Side-chain substitutions in a minibinder directed at a YcfA family protein

The target was a YcfA family protein from Ligilactobacillus, with the sequence: MSEMTAKKLIDLLKKNGYNEVSIKGDHHKYKRETDGKTFVVPYTSLKSTIAPGTYKAICRQAGIAG

The starting design was an 82-residue minibinder: GNGEEEEEEPVSFEDGLEVIRDVAEQALNMTASELRDFRRDIRRAFRRLLRRIPSAAEARFLERVFELVLAYIERLAAIRAS

Predicted complex (target, then binder):
Amino acid sequence: MSEMTAKKLIDLLKKNGYNEVSIKGDHHKYKRETDGKTFVVPYTSLKSTIAPGTYKAICRQAGIAG
Amino acid sequence: GNGEEEEEEPVSFEDGLEVIRDVAEQALNMTASELRDFRRDIRRAFRRLLRRIPSAAEARFLERVFELVLAYIERLAAIRAS
């Protein structure tokens, strides 16, 4: 789905204080330094589509209205 | 002559274990529906990571651990949903 790209999710994460701290293959680890919340965003490129459930889960865990 | 090919950073055995731990912690906080999609995305990404592990024996071990951990987490999510 065009609206659920890695770029869209990453832009939202960065607006909310998350930055990429590690890359292991397609496993991109993001962390917010203010509270230490971390999670993995799985993508090959910024144009990659992220499955809806994955996108929703990451937004919820990050405290973002998805 | 391989202008399209970039030399990818090798992944250590310890890095592979760290990925599994991070994914597991993240997956434990998902609903069964969310986990179904996440598993698909993360499995695809993990298979690509395994190609960067120099030791085939270590890569096979990590693959087995990854699949066992995900299966356990999926079972737990199903129990919590009932």

All structures and effects on binding described here were computed rather than measured.

The first candidate, D41E, was predicted to perform on par with the starting design. In the binder's second helix, D41 hydrogen-bonded to target T54 and to the backbone of target A51. The longer glutamate kept both bonds and extended its packing from target P42 to A51 and T54, while binder D37 lost a backbone hydrogen bond to T54. The site appeared to accept either acid. The starting design remained the template, the best design so far and the basis of the next candidate.

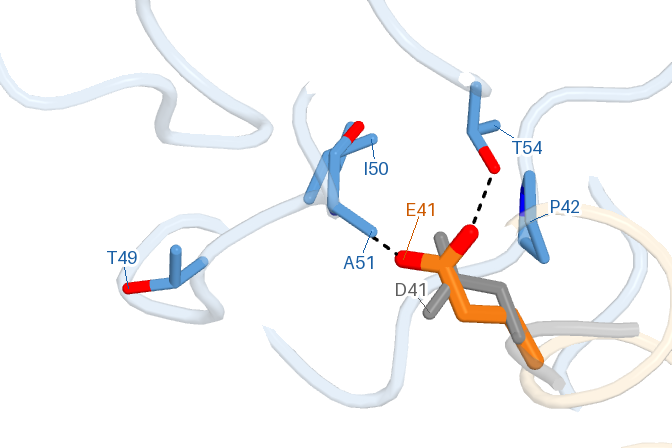
D41E beside target P42, T49, I50, A51 and T54, with the old side chain gray, the new one orange and target residues blue. Each close-up shows one of several predicted models, with close polar atoms joined by dashes; the text follows the consensus of the predictions, so the two can differ.

The A45H candidate was predicted to bind more tightly than the template. In the second helix, A45 had rested against target D26 and H27, whereas histidine hydrogen-bonded to D26 and packed against D26, P42 and Y43. Other contacts rearranged, including a new salt bridge from binder E18 to target K24. A ring offering both a broad surface and a polar partner probably suited this partly acidic patch, and A45H was carried forward.

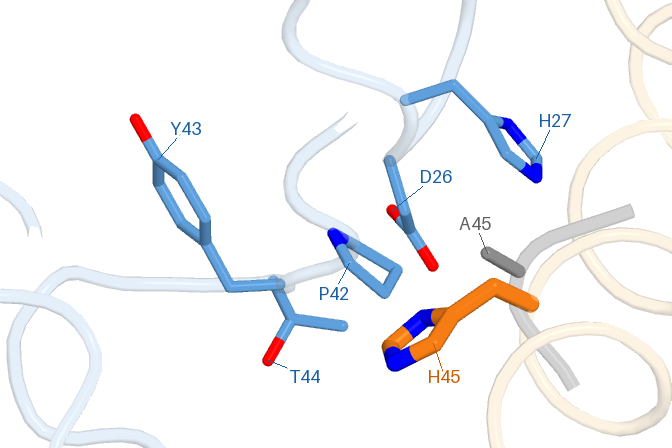
A45H with target D26, H27, P42, Y43 and T44.

The computed effect of D41L was unfavorable for binding. Leucine lay against target P42 and T54 but could not reproduce the aspartate's hydrogen bonds to T54 and the A51 backbone. Since glutamate had kept those bonds and been tolerated, the position seemed to need a hydrogen-bond acceptor more than hydrophobic bulk. D41 was retained.

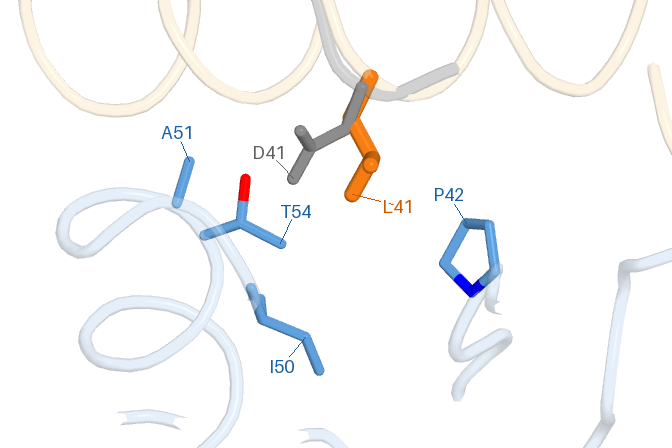
D41L with target P42, I50, A51 and T54.

R44G was predicted to make the design a looser binder and was not kept. Neither residue at this second-helix position made a persistent target contact, although surrounding contacts shifted and binder R48 stopped packing against target D26. Glycine's flexibility may have destabilized the helix between binder D41 and H45, an indirect cost that the contacts alone could not establish.

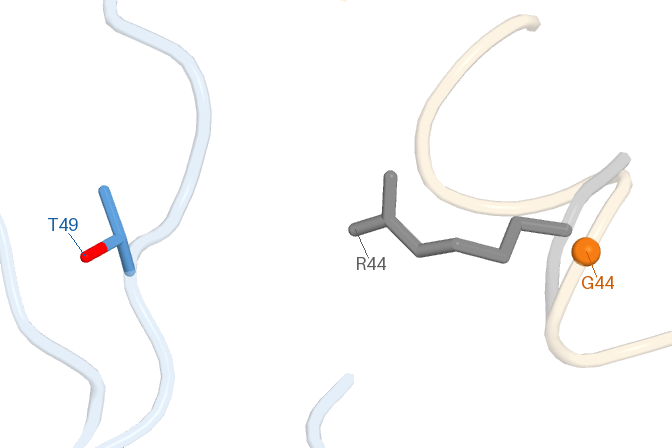
R44G with target T49.

The D22W candidate performed far worse than the template in the predictions and was discarded. In the first helix, D22 had formed a salt bridge with target K29 and touched V40. Tryptophan spread across target S22, K24, H27, K29 and V40, but the salt bridge disappeared, as did those from binder E18 to K24 and K29. Wider contact apparently could not replace charge pairing with these lysines.

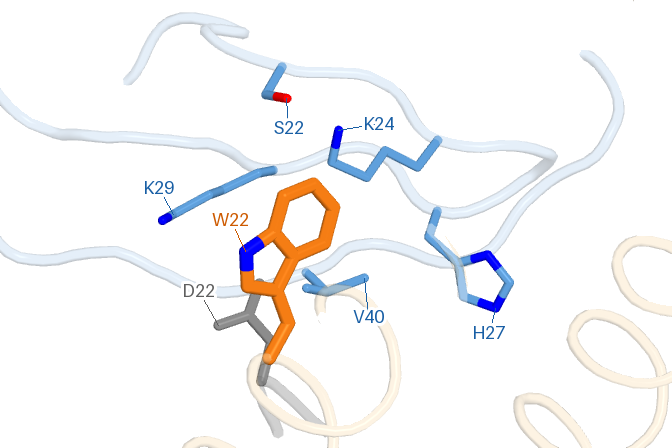
D22W with target S22, K24, H27, K29 and V40.

The V19L/E34M/D41G/H45F candidate was predicted to bind far less tightly than the template. It could not be placed reliably on the target, so its new contacts were unknown. In the template, first-helix V19 had packed against target K24 and H27, while second-helix E34, D41 and H45 had made polar interactions with target R60, T54 and D26, respectively. Removing those polar side chains and putting glycine in a helix were plausible causes, but no single substitution could be blamed. None was kept.

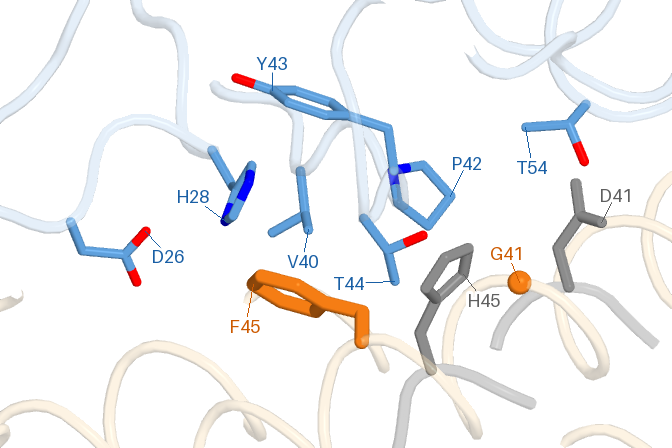
H45F and D41G with target D26, H28, V40, P42, Y43, T44 and T54.

F46H had a strongly unfavorable effect on predicted binding. Both the old and new rings in the second helix only grazed target H27, and the sole contact lost was the salt bridge between binder E18 and target K24. These changes did not readily explain so large a decline. Phenylalanine, which was retained, may have supported the binder's own hydrophobic packing better than the more polar histidine.

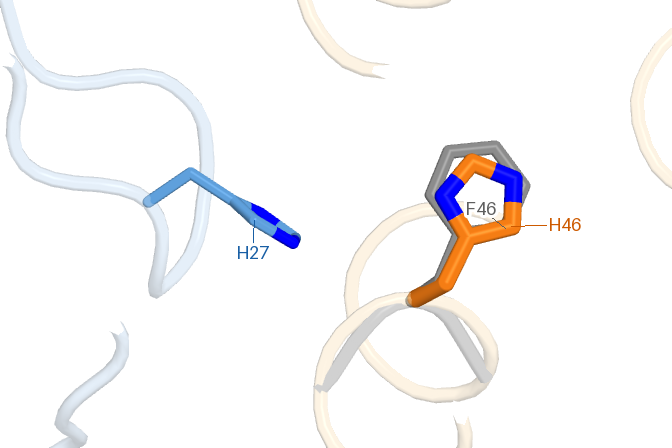
F46H with target H27.

N29G/I53V/I73M/E74R was predicted to make binding neither tighter nor looser. At the end of the first helix, N29 had made a backbone hydrogen bond to target R60, whereas glycine had no lasting contact. Binder positions 53, in a loop, and 73 and 74, in the third helix, did not steadily engage the target before or after. The lost bond was perhaps dispensable or offset by packing changes elsewhere. The template was unchanged.

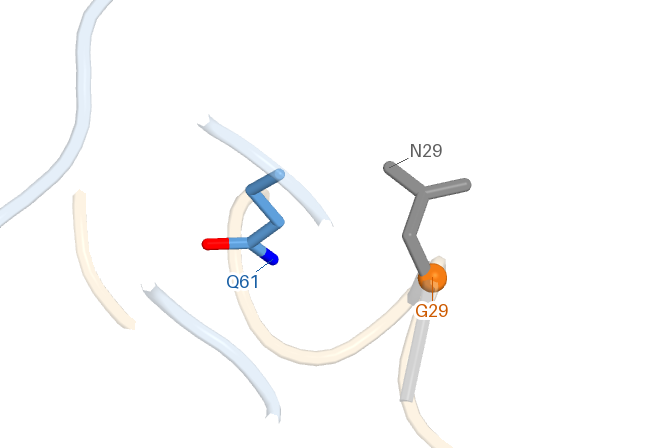
N29G with target Q61.

Against the target, D15E/V23L/E25R/Y72F was predicted to perform better than the template. In the first helix, E15 added a salt bridge to the packing that D15 had made with target K24, and L23 reached target H27 and V40 where valine had made no steady contact. Binder positions 25, in the same helix, and 72, in the third, stayed out of regular contact. Binder F46 and L49 regained packing against target H27 and K24, respectively, while binder E18 lost its bridge to K24. The longer side chains at 15 and 23 offered a plausible explanation, although neither was tested alone. All four substitutions entered the template.

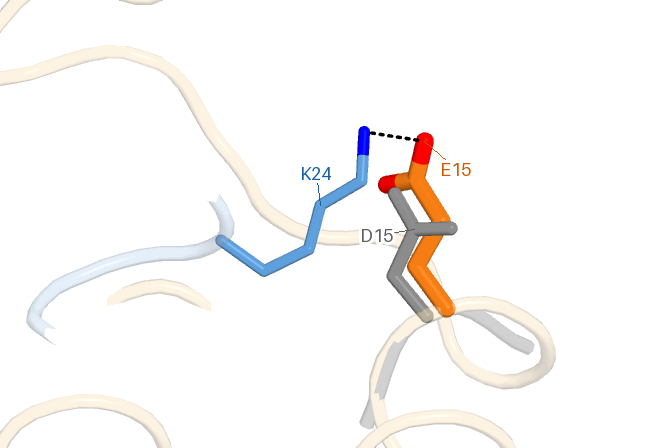
D15E with target K24.

The modelled complex with E15W/D22W/Q26V/N29K was far less tightly bound than that of the new template. These first-helix substitutions shifted the binder on the target. W15 lay against target I23, D26, H28, K29 and V40, and W22 against F39, V40, P42 and I58, in place of the former salt bridges to K24 and K29. V26 lacked glutamine's hydrogen bond to the target V40 backbone, while binder K29 preserved the asparagine's contacts with target R60 and Q61. D22W had been damaging alone and probably contributed, but the shares could not be separated. The set was discarded.

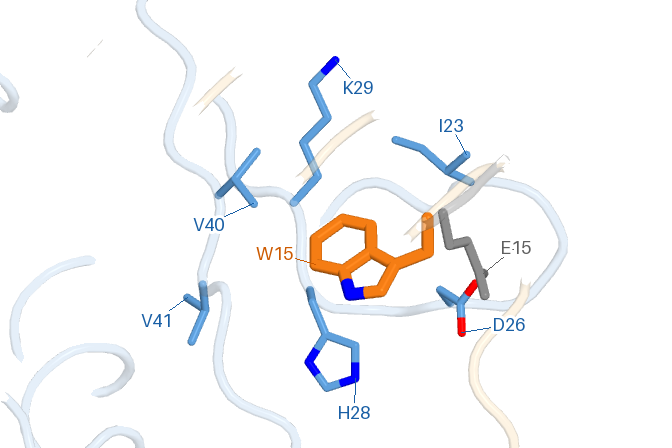
E15W with target I23, D26, H28, K29, V40 and V41, the old binder superimposed on the new pose.

The computed effect of E15D/N29G/D41E/I53V on binding was neutral, and the template stood. D15 kept the salt bridge to target K24, and E41 again preserved the hydrogen bonds to target A51 and T54 while adding packing. G29 bonded through its backbone to target R60 and Q61, V53 made no steady contact, and binder Q26 and F38 lost backbone hydrogen bonds. The result suggested that an acidic group mattered more than its reach at positions 15 and 41, and cautioned against crediting the earlier gain to D15E.

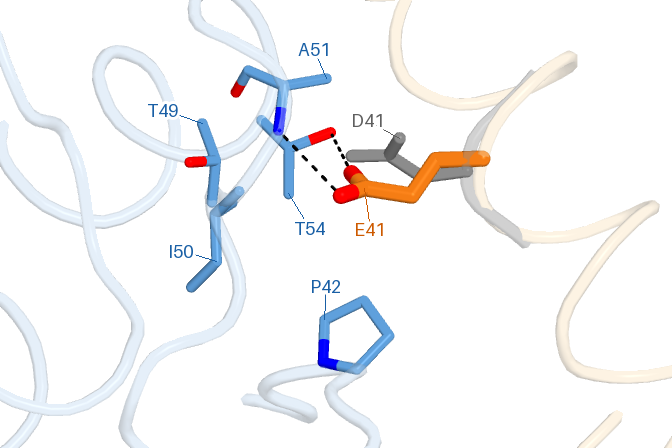
D41E with target P42, T49, I50, A51 and T54.

L49R was predicted to yield a much looser binder and was not adopted. Leucine in the second helix had packed against target K24 and H27, whereas arginine instead formed a salt bridge with target D26. Binder H45 exchanged its hydrogen bond to D26 for one to target T44, and binder L23 lost contact with H27. The new charge pair seemed to come at the expense of nonpolar packing and of an existing partner for D26.

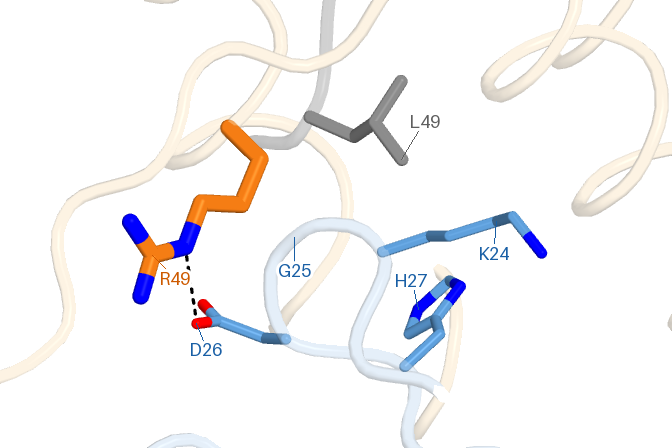
L49R with target K24, G25, D26 and H27.

The E5Q/E34D/F38Y/R52E candidate was predicted to perform worse than the template. In the second helix, D34 maintained the salt bridge to target R60, but Y38 lost phenylalanine's packing against target T54 while keeping the backbone bond. E52 only brushed target G25, against which arginine had rested, and binder N29 lost its backbone bond to R60. Loop position 5 had no steady contact in either form. Reduced packing at 38 or 52 may have been responsible, though neither was isolated, and the set was dropped.

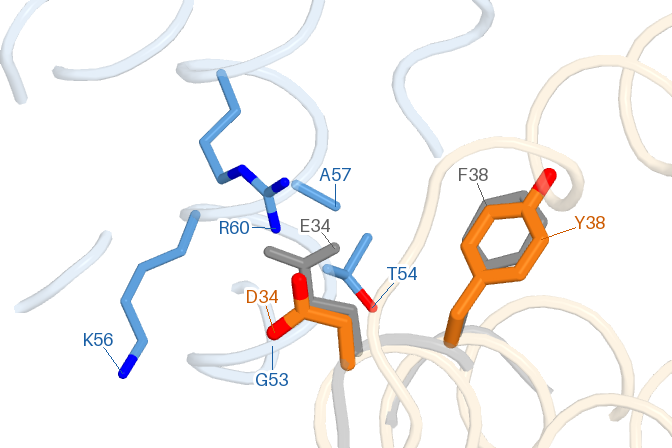
E34D and F38Y with target G53, T54, K56, A57 and R60.

The Q26L candidate was expected to bind less tightly than the template. From the first helix, glutamine had packed against target F39 and V40 and hydrogen-bonded to the V40 backbone. Leucine packed against target V40, I58 and Q61, but lost that bond and a backbone bond to Q61. An amide able to pair with the backbone of the target strand probably fitted better than a purely nonpolar group, and Q26 was retained.

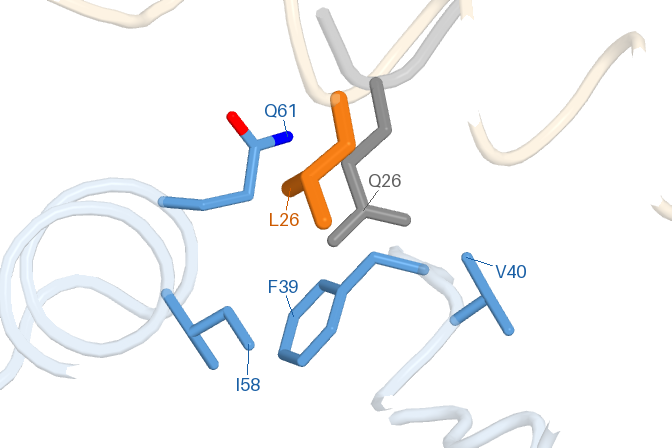
Q26L with target F39, V40, I58 and Q61.

The predicted effect of D37M was strongly unfavorable for binding. In the second helix, D37 had touched target A51 and G53, hydrogen-bonded to the G53 backbone and made a backbone bond to target T54. Methionine only packed against target P52 and G53, and binder F38 also lost its backbone bond to T54. These target residues lay at the start of a helix, where exposed backbone amides commonly favor a short acidic partner. Aspartate may have served as such a cap, and it was kept.

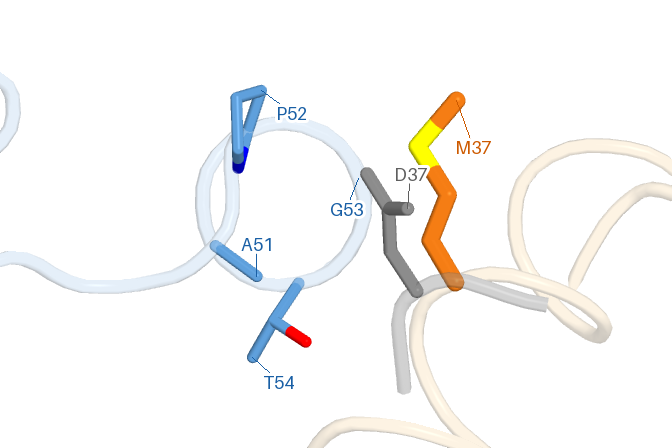
D37M with target A51, P52, G53 and T54.

E5G left predicted binding neither tighter nor looser than that of the template. Neither glutamate nor glycine in the binder's N-terminal loop made a sustained target contact, consistent with a position that contributed little to the interface. The substitution was not carried forward.

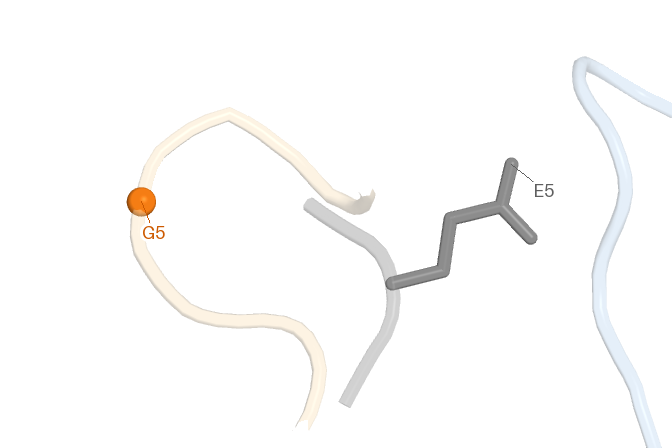
E5G, with the old binder superimposed on the new pose and no target residue near enough to be drawn.

The best design overall was A45H combined with D15E/V23L/E25R/Y72F. It was predicted to bind far better than the starting design, with a confidently modelled interface.

Its sequence was: GNGEEEEEEPVSFEEGLEVIRDLARQALNMTASELRDFRRDIRRHFRRLLRRIPSAAEARFLERVFELVLAFIERLAAIRAS

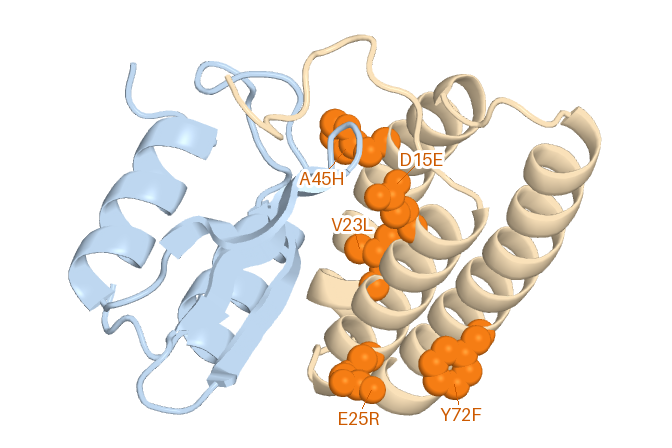
The whole final complex, with the target pale blue, the binder pale orange and side chains differing from the start as orange spheres.

Taken together, the predictions favored a binder that met this target with two helices bearing well-placed polar groups. On the first, they favored acids at 15, 18 and 22 facing target K24 and K29, and glutamine at 26 to bond with the target V40 backbone. On the second, they favored aspartate at 37 and either acid at 41 for the target's A51 to T54 segment, together with histidine at 45 beside target D26, P42 and Y43. Binder E34 and R48 supplied further salt bridges to target R60 and D26, although their contributions were not isolated.

Around target K24, H27 and V40, the favored design presented nonpolar V19, L23, F46 and L49, with single substitutions supporting the last two. The predictions disfavored trading hydrogen bonds or salt bridges for hydrophobic bulk at binder positions 22, 26, 37 and 41, introducing histidine at 46 or arginine at 49, and placing glycine in the middle of the second helix. Added packing appeared useful chiefly where it left the main polar interactions in place.